Researcher: What is the target, and which part of it does the binder meet?

Modeller: It is the PilT protein domain protein from Thiomicrospira, possibly one domain of a longer chain. The site combines helices and loops. Leu13, Leu14, Phe21, Leu25, Leu64 and Phe65 offer nonpolar surface, while Asp18, Glu29, Glu30, Asp57 and Glu69 bring negative charge.

Researcher: These are the two starting sequences, the second being a 64-residue minibinder with two helices joined by a loop.
Target: MNYCDTNIILRYLLADNDELFARALAILEEKTVFVPNEVLAEVVYVLTKTYQVPKIDACKTLDLFCQKENVLLQDEKIVSLALNFFAEKNIDFVDALLCAASKSIGVQVFSFDKKLNKCVTQDW
Starting binder: DKSKKKLSRFLISFAIFLIIFFWRIREYAENGKYNEKDLEETLKNFPRTFKYYAERFKKALKKL

The predicted pose of the binder on its target:
């Protein structure tokens, strides 16, 4: 199983360094890689907070990235739903993942965050 | 089919490249946040990257 870290993904998505982009592209076109939720969350944070990519563009980009047949995810349904919640709601991506887990597989979420609790209890 | 999988991976990469490229252009055009040096680097790199994708796309189409 090949794991893919945050920086490989960022160089691939942003293409802001020619050498690193070419290396990241070669990996992501030729290898099957696993991307855990914590790496996805860091990618979302860096795109939206550090690079100030608008939420809608970041979500479109990541939806495409996660649809690559050689990109394996922790849970495809949870990630897809989390991206939708993140795009539509005023919650961060980690909270969107928790809300998506609650809706998709019925896990209990304990939180002091009002926005997350609203997402979890709201009928979708 | 390996050929269709490779085409799919390539088209996704190209779509992502275009989304991010046009985001950079919009930032310059709308907000002035993207300085002229960064815009010049973006435009300098686009023709090479676009040619790479165009040639690979053309080659992939011949296999279909």
């Amino acid at each position: 199983m090949n794991y893919c870290d945050t920086n490989i993904i960022l160089r691939y998505l942003l293409a802001d360094n020619d050498e690193l982009f070419a290396r990241a592209l070669a990996i992501l076109e030729e290898k099957t890689v696993f991307v855990p939720n914590e790496v996805l969350a860091e990618v979302v944070y860096v795109l939206t907070k550090t690079y100030q990519v608008p939420k809608i563009d970041a979500c479109k980009t990541l939806d495409l990235f996660c649809q690559k047949e050689n990109v394996l995810l922790q849970d495809e349904k949870i990630v897809s739903l989390a991206l939708n919640f993140f795009a539509e709601k005023n919650i961060d991506f980690v909270d969107a993942l928790l809300c998506a887990a609650s809706k998709s597989i019925g896990v209990q979420v304990f939180s002091f965050d009002k926005k997350l609790n609203k997402c979890v209890t709201q009928d979708w | 089919d390996k050929s269709k999988k490779k085409l799919s991976r390539f088209l996704i990469s190209f779509a992502i490249f275009l989304i991010i490229f046009f985001w950079r252009i919009r930032e310059y055009a709308e907000n002035g946040k993207y300085n002229e040096k960064d815009l010049e680097e973006t435009l300098k790199n686009f023709p090479r990257t676009f040619k790479y994708y165009a040639e690979r796309f053309k080659k992939a189409l011949k296999k279909l």
How far can the outcomes be trusted?

Modeller: Structures and outcomes here are both computed, not measured, so whether any of these designs really binds is unknown.

Researcher: Start in the binder's first helix, with tyrosine in place of Ser13. The serine hydrogen-bonds to target Tyr12 and packs against it. What happens?

Modeller: The substitution is predicted to be harmful, so the working design keeps Ser13. The model finds no reliable placement for the tyrosine. Its bulk is a likely reason, since serine is far smaller.

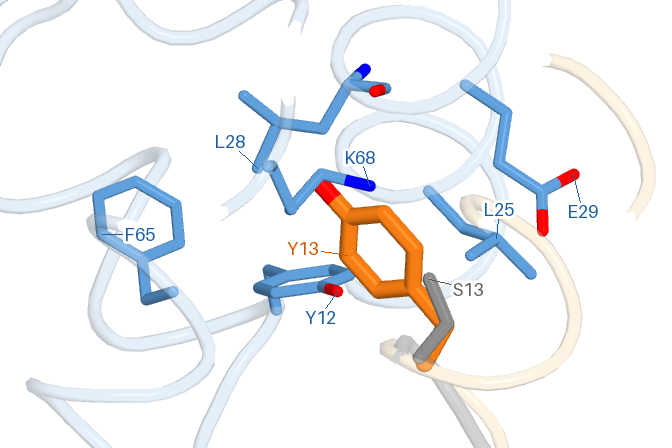
Tyrosine in place of binder Ser13, laid onto the earlier pose (old side chain gray, new one orange, target residues blue), near target Tyr12, Glu29 and Phe65. Throughout, dashed lines are the polar contacts of just the one model drawn; some don't hold up in repeat predictions, and the text doesn't count them.

Researcher: Next, the loop between the helices: arginine in place of Lys33, which has no lasting contact with the target.

Modeller: That is predicted to be harmless, and the working design stays unchanged. Arginine makes no lasting contact either, and the positive charge is preserved.

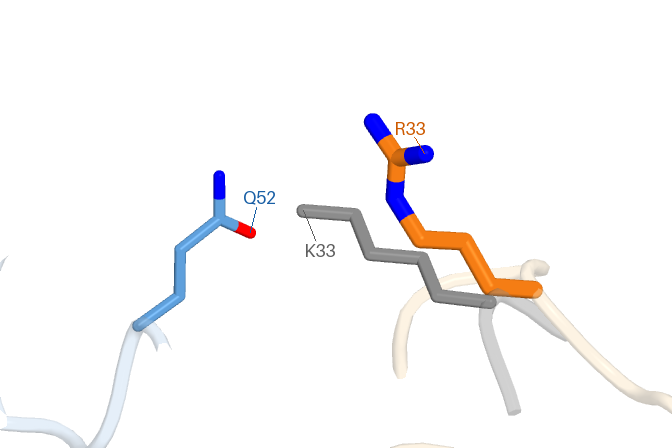
Arginine in place of binder Lys33, with target Gln52 drawn.

Researcher: In the second helix, consider tryptophan in place of Tyr52, which packs against target Leu25.

Modeller: The modelled interface neither gains nor loses appreciably, and Tyr52 stays. Tryptophan still covers Leu25, and neighbouring binder Tyr53 now packs on target Phe21. One large aromatic probably stands in for another here.

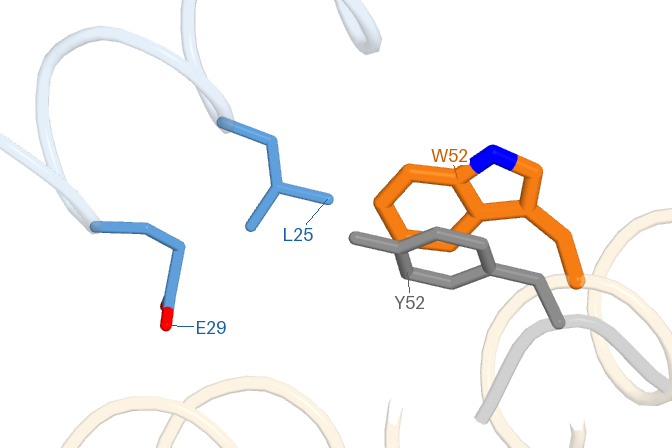
Tryptophan in place of binder Tyr52, beside target Leu25 and Glu29.

Researcher: Now a double mutant in the first helix: lysine in place of Arg9 and valine in place of Ile12. What do the old residues do?

Modeller: Arg9 forms a salt bridge with target Glu69, hydrogen-bonds to the backbone of Glu29, and packs on Glu29 and Asn70. Its own backbone also hydrogen-bonds to Lys68. Ile12 packs on Leu64 and Lys68. With both replaced, the modelled interface deteriorates, and neither substitution is kept. Neither new side chain is placed with confidence, and the pair doesn't show which change matters more.

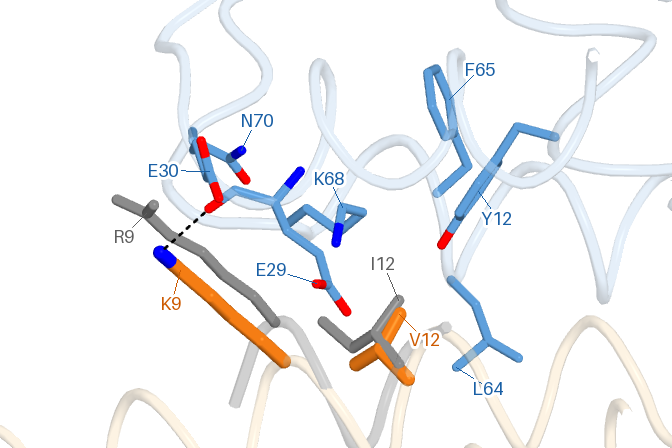
Lysine in place of binder Arg9 and valine in place of Ile12, with target Glu29, Leu64 and Lys68 among the residues drawn.

Researcher: Take position 9 alone, then, with asparagine in place of Arg9 and its contacts with Glu29, Lys68, Glu69 and Asn70.

Modeller: This mutant is predicted to be harmless, though it doesn't displace the working design. Asparagine hydrogen-bonds to the backbone of target Glu69. Elsewhere, binder Ile12 picks up Gln67 and binder Ile19 packs on Asp57. A neutral polar side chain can apparently serve here, even without the salt bridge.

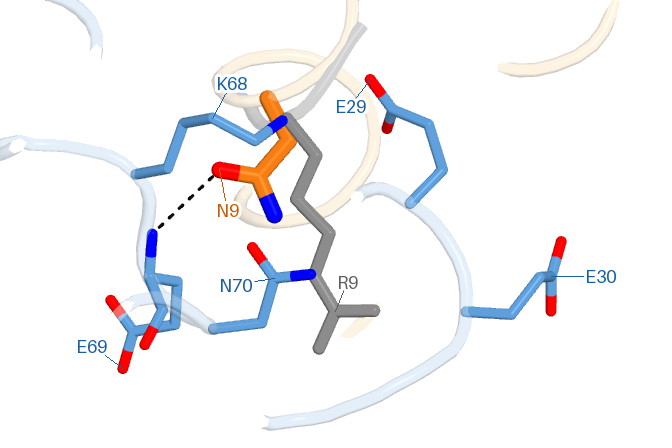
Asparagine in place of binder Arg9, near target Glu29, Glu69 and Asn70.

Researcher: Further along the first helix, what about glutamine in place of Glu27? The glutamate has no steady target contact.

Modeller: The prediction barely moves, so Glu27 remains. Glutamine finds no steady contact of its own, although binder Tyr53 now packs on target Phe21 and Leu25. Losing a negative charge seems to matter little at this position.

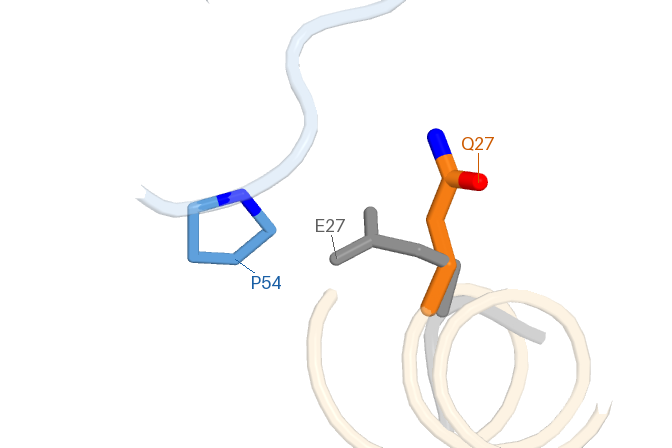
Glutamine in place of binder Glu27, with target Pro54 drawn.

Researcher: Ile16 sits mid-helix and packs on target Tyr12, Leu13, Thr61, Leu64 and Phe65. Suppose tyrosine takes its place.

Modeller: The substitution is predicted to be strongly harmful, and Ile16 stays. No trustworthy placement emerges for the tyrosine. The larger ring probably doesn't suit a spot where isoleucine already touches five residues.

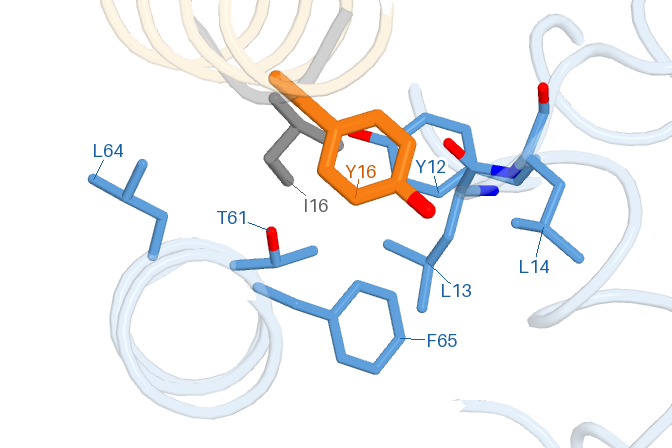
Tyrosine in place of binder Ile16, laid onto the earlier pose, among target Tyr12, Leu13, Leu64 and Phe65.

Researcher: Near the start of the same helix, try tryptophan in place of Lys5, which packs on target Glu69.

Modeller: It is predicted to be harmless; the working design keeps its lysine. Tryptophan packs on Glu69 and hydrogen-bonds to it, which may make up for the lost positive charge. Binder Lys33 also gains a hydrogen bond to Gln52, and Tyr53 packs on Phe21.

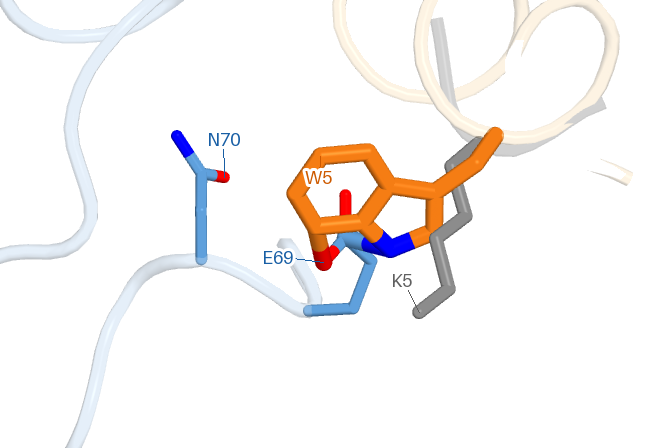
Tryptophan in place of binder Lys5, beside target Glu69 and Asn70.

Researcher: Two arginines near the far end of the first helix change together: phenylalanine in place of Arg24 and methionine in place of Arg26. What is at stake?

Modeller: Arg24 hydrogen-bonds to the backbone of target Leu14, and Arg26 forms a salt bridge with Asp57. The modelled interface deteriorates, so both arginines stay. Neither replacement is confidently placed. Neither can carry a positive charge to Asp57, a plausible cost, but the two effects can't be separated.

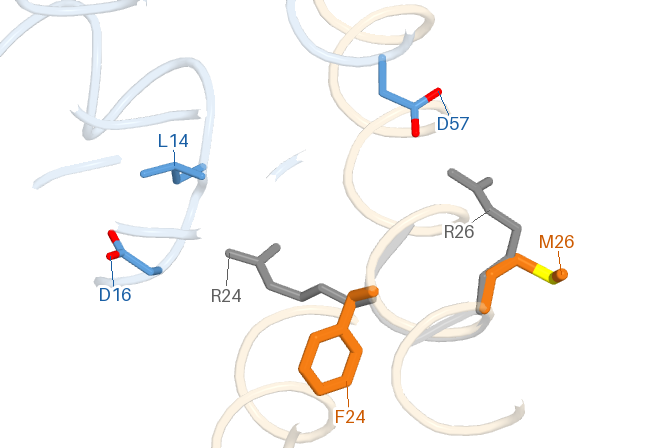
Phenylalanine in place of binder Arg24 and methionine in place of Arg26, near target Leu14, Asp16 and Asp57.

Researcher: Back to Ile16 and its nonpolar surroundings, this time with phenylalanine in its place.

Modeller: Again the prediction is strongly harmful, and isoleucine is retained. The phenylalanine has no dependable pose. Since it lacks tyrosine's hydroxyl, the size or shape of the ring is the likelier problem.

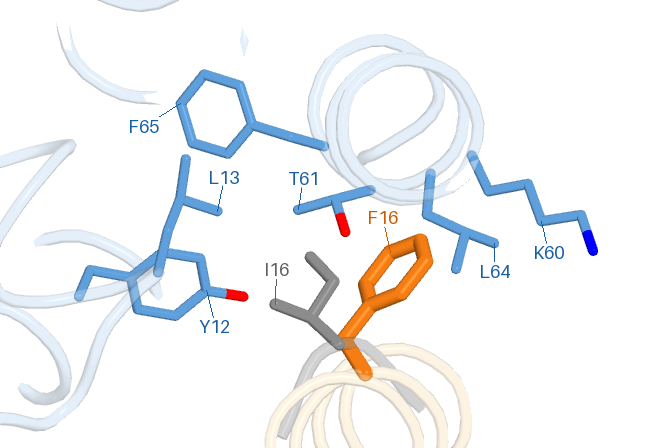
Phenylalanine in place of binder Ile16, laid onto the earlier pose, near target Leu13, Thr61, Leu64 and Phe65.

Researcher: Another pair at positions 9 and 12: histidine in place of Arg9, which meets Glu29 and Glu69, and aspartate in place of Ile12, which packs on Leu64 and Lys68.

Modeller: Much worse than the working design, by prediction, so neither is adopted. Both new residues lack a confident placement. A charged aspartate is a poor match for Leu64, which may contribute, but the pair leaves the shares unresolved.

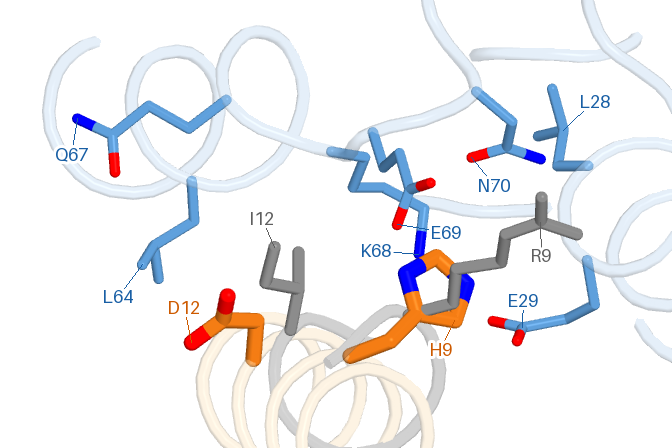
Histidine in place of binder Arg9 and aspartate in place of Ile12, with target Glu29, Leu64, Lys68 and Glu69 among the residues drawn.

Researcher: The next mutant spans both helices: valine in place of Ile19 and leucine in place of Tyr53. Ile19 lightly touches target Asp57, Lys60, Thr61 and Leu64; Tyr53 only grazes Phe21 and Leu25.

Modeller: Together they are predicted to be helpful, and both enter the working design. Val19 keeps the same light contacts, while Leu53 packs more firmly on Phe21 and Leu25. Binder Ile12 also reaches Gln67, Ala15 packs on Leu64, and Tyr52 packs on Ala22, though Ile16 lets go of Thr61. Leucine suits a nonpolar patch, but the pair doesn't reveal which substitution earns the gain.

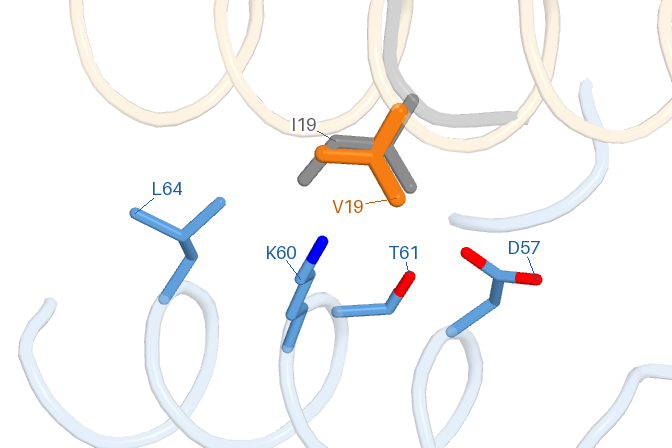
Valine in place of binder Ile19, near target Asp57, Lys60, Thr61 and Leu64.

Researcher: From that new working design, consider phenylalanine in place of Leu53, which packs on Phe21 and Leu25.

Modeller: The result is predicted to be harmless, with Leu53 staying. Phenylalanine covers the same two target residues, as another nonpolar side chain might. Nearby, binder Arg56 loses its packing on Leu25 and Ala26, while Lys6 gains a salt bridge with Glu30.

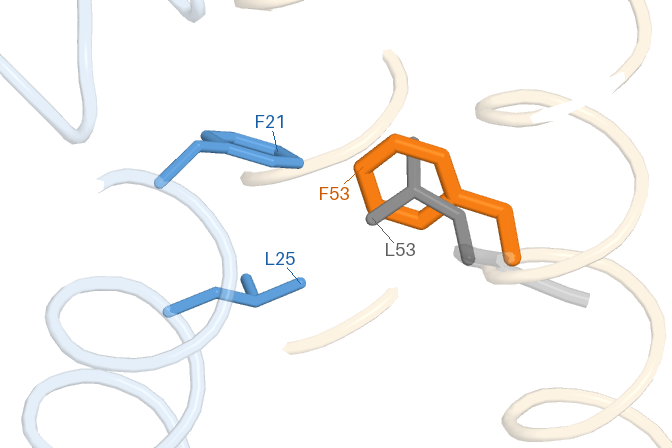
Phenylalanine in place of binder Leu53, against target Phe21 and Leu25.

Researcher: Arg56 itself is next, one turn further along the second helix. It packs on target Leu25 and Ala26 and pairs with Glu30. What does threonine do in its place?

Modeller: It is predicted to be strongly helpful, and Thr56 joins the working design. Threonine packs on Leu25 and Glu29, while binder Tyr52 shifts from Leu25 to Asp18. A salt bridge disappears, so the listed contacts don't explain so large a gain.

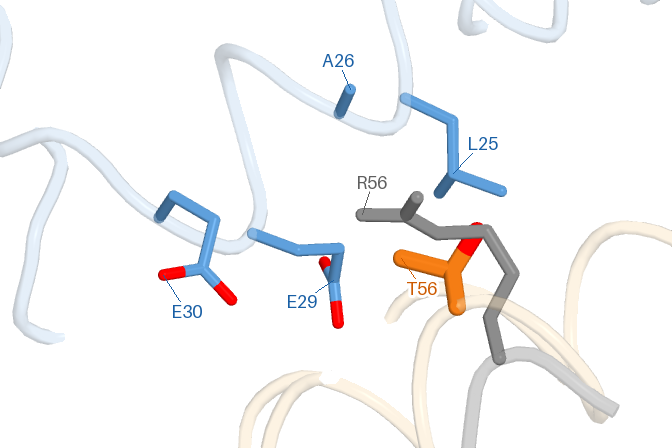
Threonine in place of binder Arg56, near target Leu25, Ala26, Glu29 and Glu30.

Researcher: Now asparagine in place of Phe10 together with tyrosine in place of Ile16. Phe10 hydrogen-bonds to target Glu29 through its backbone; Ile16 packs on Tyr12, Leu13, Leu64 and Phe65.

Modeller: The modelled interface deteriorates sharply, and neither change is carried forward. Both residues lose a confident placement. Tyrosine at 16 was also strongly harmful alone, in the starting design, so its bulk may well contribute; asparagine's share remains unknown.

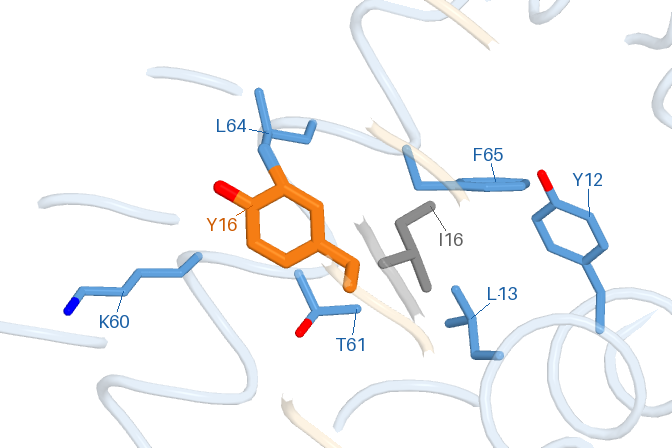
Tyrosine in place of binder Ile16, with target Tyr12, Leu13, Leu64 and Phe65 among the residues drawn.

Researcher: Another pair in the first helix: serine in place of Lys5, which packs on Glu69, and arginine in place of Trp23, which packs on Val53 and Pro54.

Modeller: This mutant is predicted to be strongly harmful, leaving Lys5 and Trp23 in place. Neither new side chain settles convincingly. Arginine's charge is a doubtful match for Val53 and Pro54, but the damage can't be assigned to one substitution.

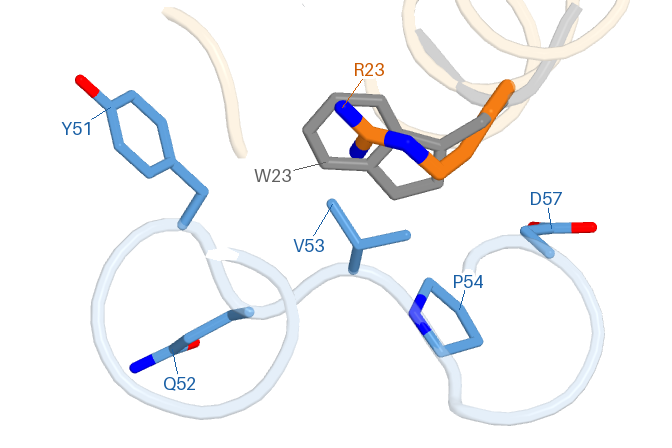
Arginine in place of binder Trp23, near target Gln52, Val53, Pro54 and Asp57.

Researcher: What if methionine alone takes the place of Trp23, against the same Val53 and Pro54?

Modeller: The substitution is predicted to be helpful, and Met23 enters the working design. It still packs on Val53 and Pro54, and adds Asp57. Binder Glu27 now packs on Pro54, and Lys33 hydrogen-bonds to the backbone of Gln52, while Val19 gives up Asp57. A slimmer nonpolar side chain seems to suit this loop.

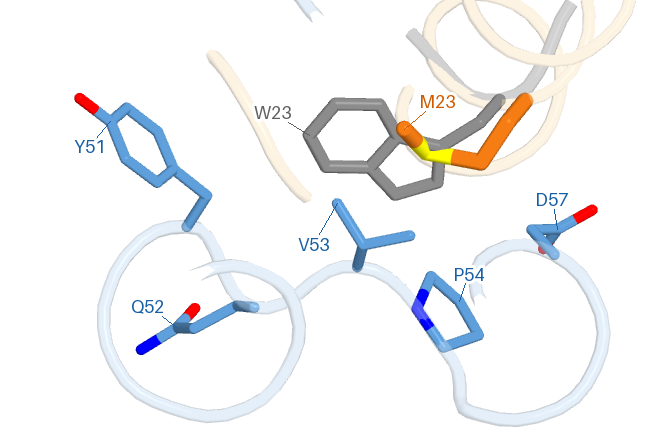
Methionine in place of binder Trp23, against target Val53, Pro54 and Asp57.

Researcher: Position 9 once more, with aspartate in place of Arg9, which still pairs with Glu69 and reaches Glu29 and Asn70.

Modeller: That is predicted to be strongly harmful, and Arg9 stays. Aspartate does hydrogen-bond to the backbone of Glu69, but the backbone hydrogen bond from binder Phe10 to Glu29 is lost. Placing a negative charge near Glu29 and Glu69 is probably unfavourable.

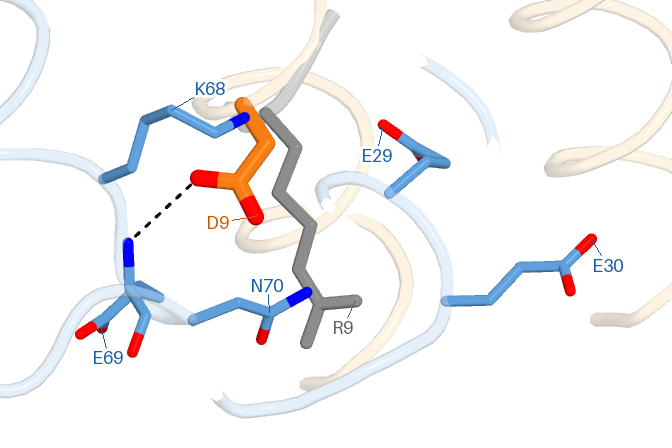
Aspartate in place of binder Arg9, near target Glu29, Glu30 and Glu69.

Researcher: Which design comes out best overall?

Modeller: The one carrying Val19, Met23, Leu53 and Thr56. Its modelled interface is confident and predicted to be far better than the start's.
Final binder: DKSKKKLSRFLISFAIFLVIFFMRIREYAENGKYNEKDLEETLKNFPRTFKYLAETFKKALKKL

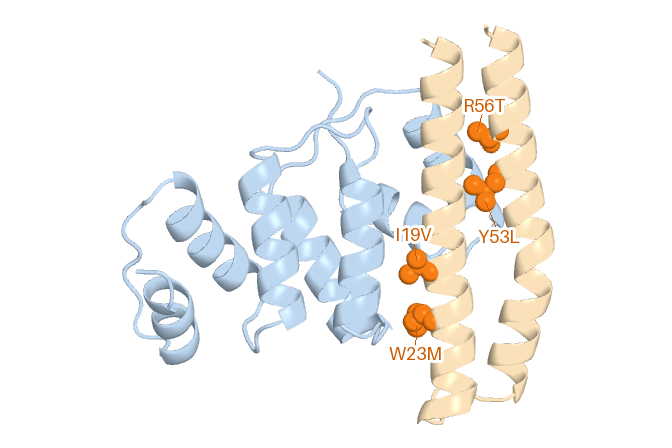
The whole final complex, target pale blue and binder pale orange, with the side chains that differ from the start as orange spheres.

Researcher: So what does this target want from a binder?

Modeller: The predictions favor a nonpolar core on the first helix. Ile16 is central, and both aromatics tried there do badly. Ile12 also packs on Leu64, though it was only changed alongside Arg9. Ser13 should stay small, and position 23 favors methionine over tryptophan against Val53 and Pro54.

Researcher: And the second helix?

Modeller: Position 53 accepts leucine or phenylalanine against Phe21 and Leu25, and position 52 accepts tyrosine or tryptophan. Threonine is strongly preferred to arginine at 56, so an extra salt bridge isn't automatically worth having.

Researcher: Where does charge belong?

Modeller: Position 9 tolerates arginine or neutral asparagine, but not aspartate beside the target's acidic residues. Arg24 and Arg26 look worth keeping, though they were only changed together. Arg48 and Lys63 pair with Asp18 and Glu30 in the final model, but were never varied. Lys5 can become tryptophan without predicted harm, and the single swaps at 27 and 33 change little. Above all, the predictions advise against bulk at 13 and 16 and negative charge at 9.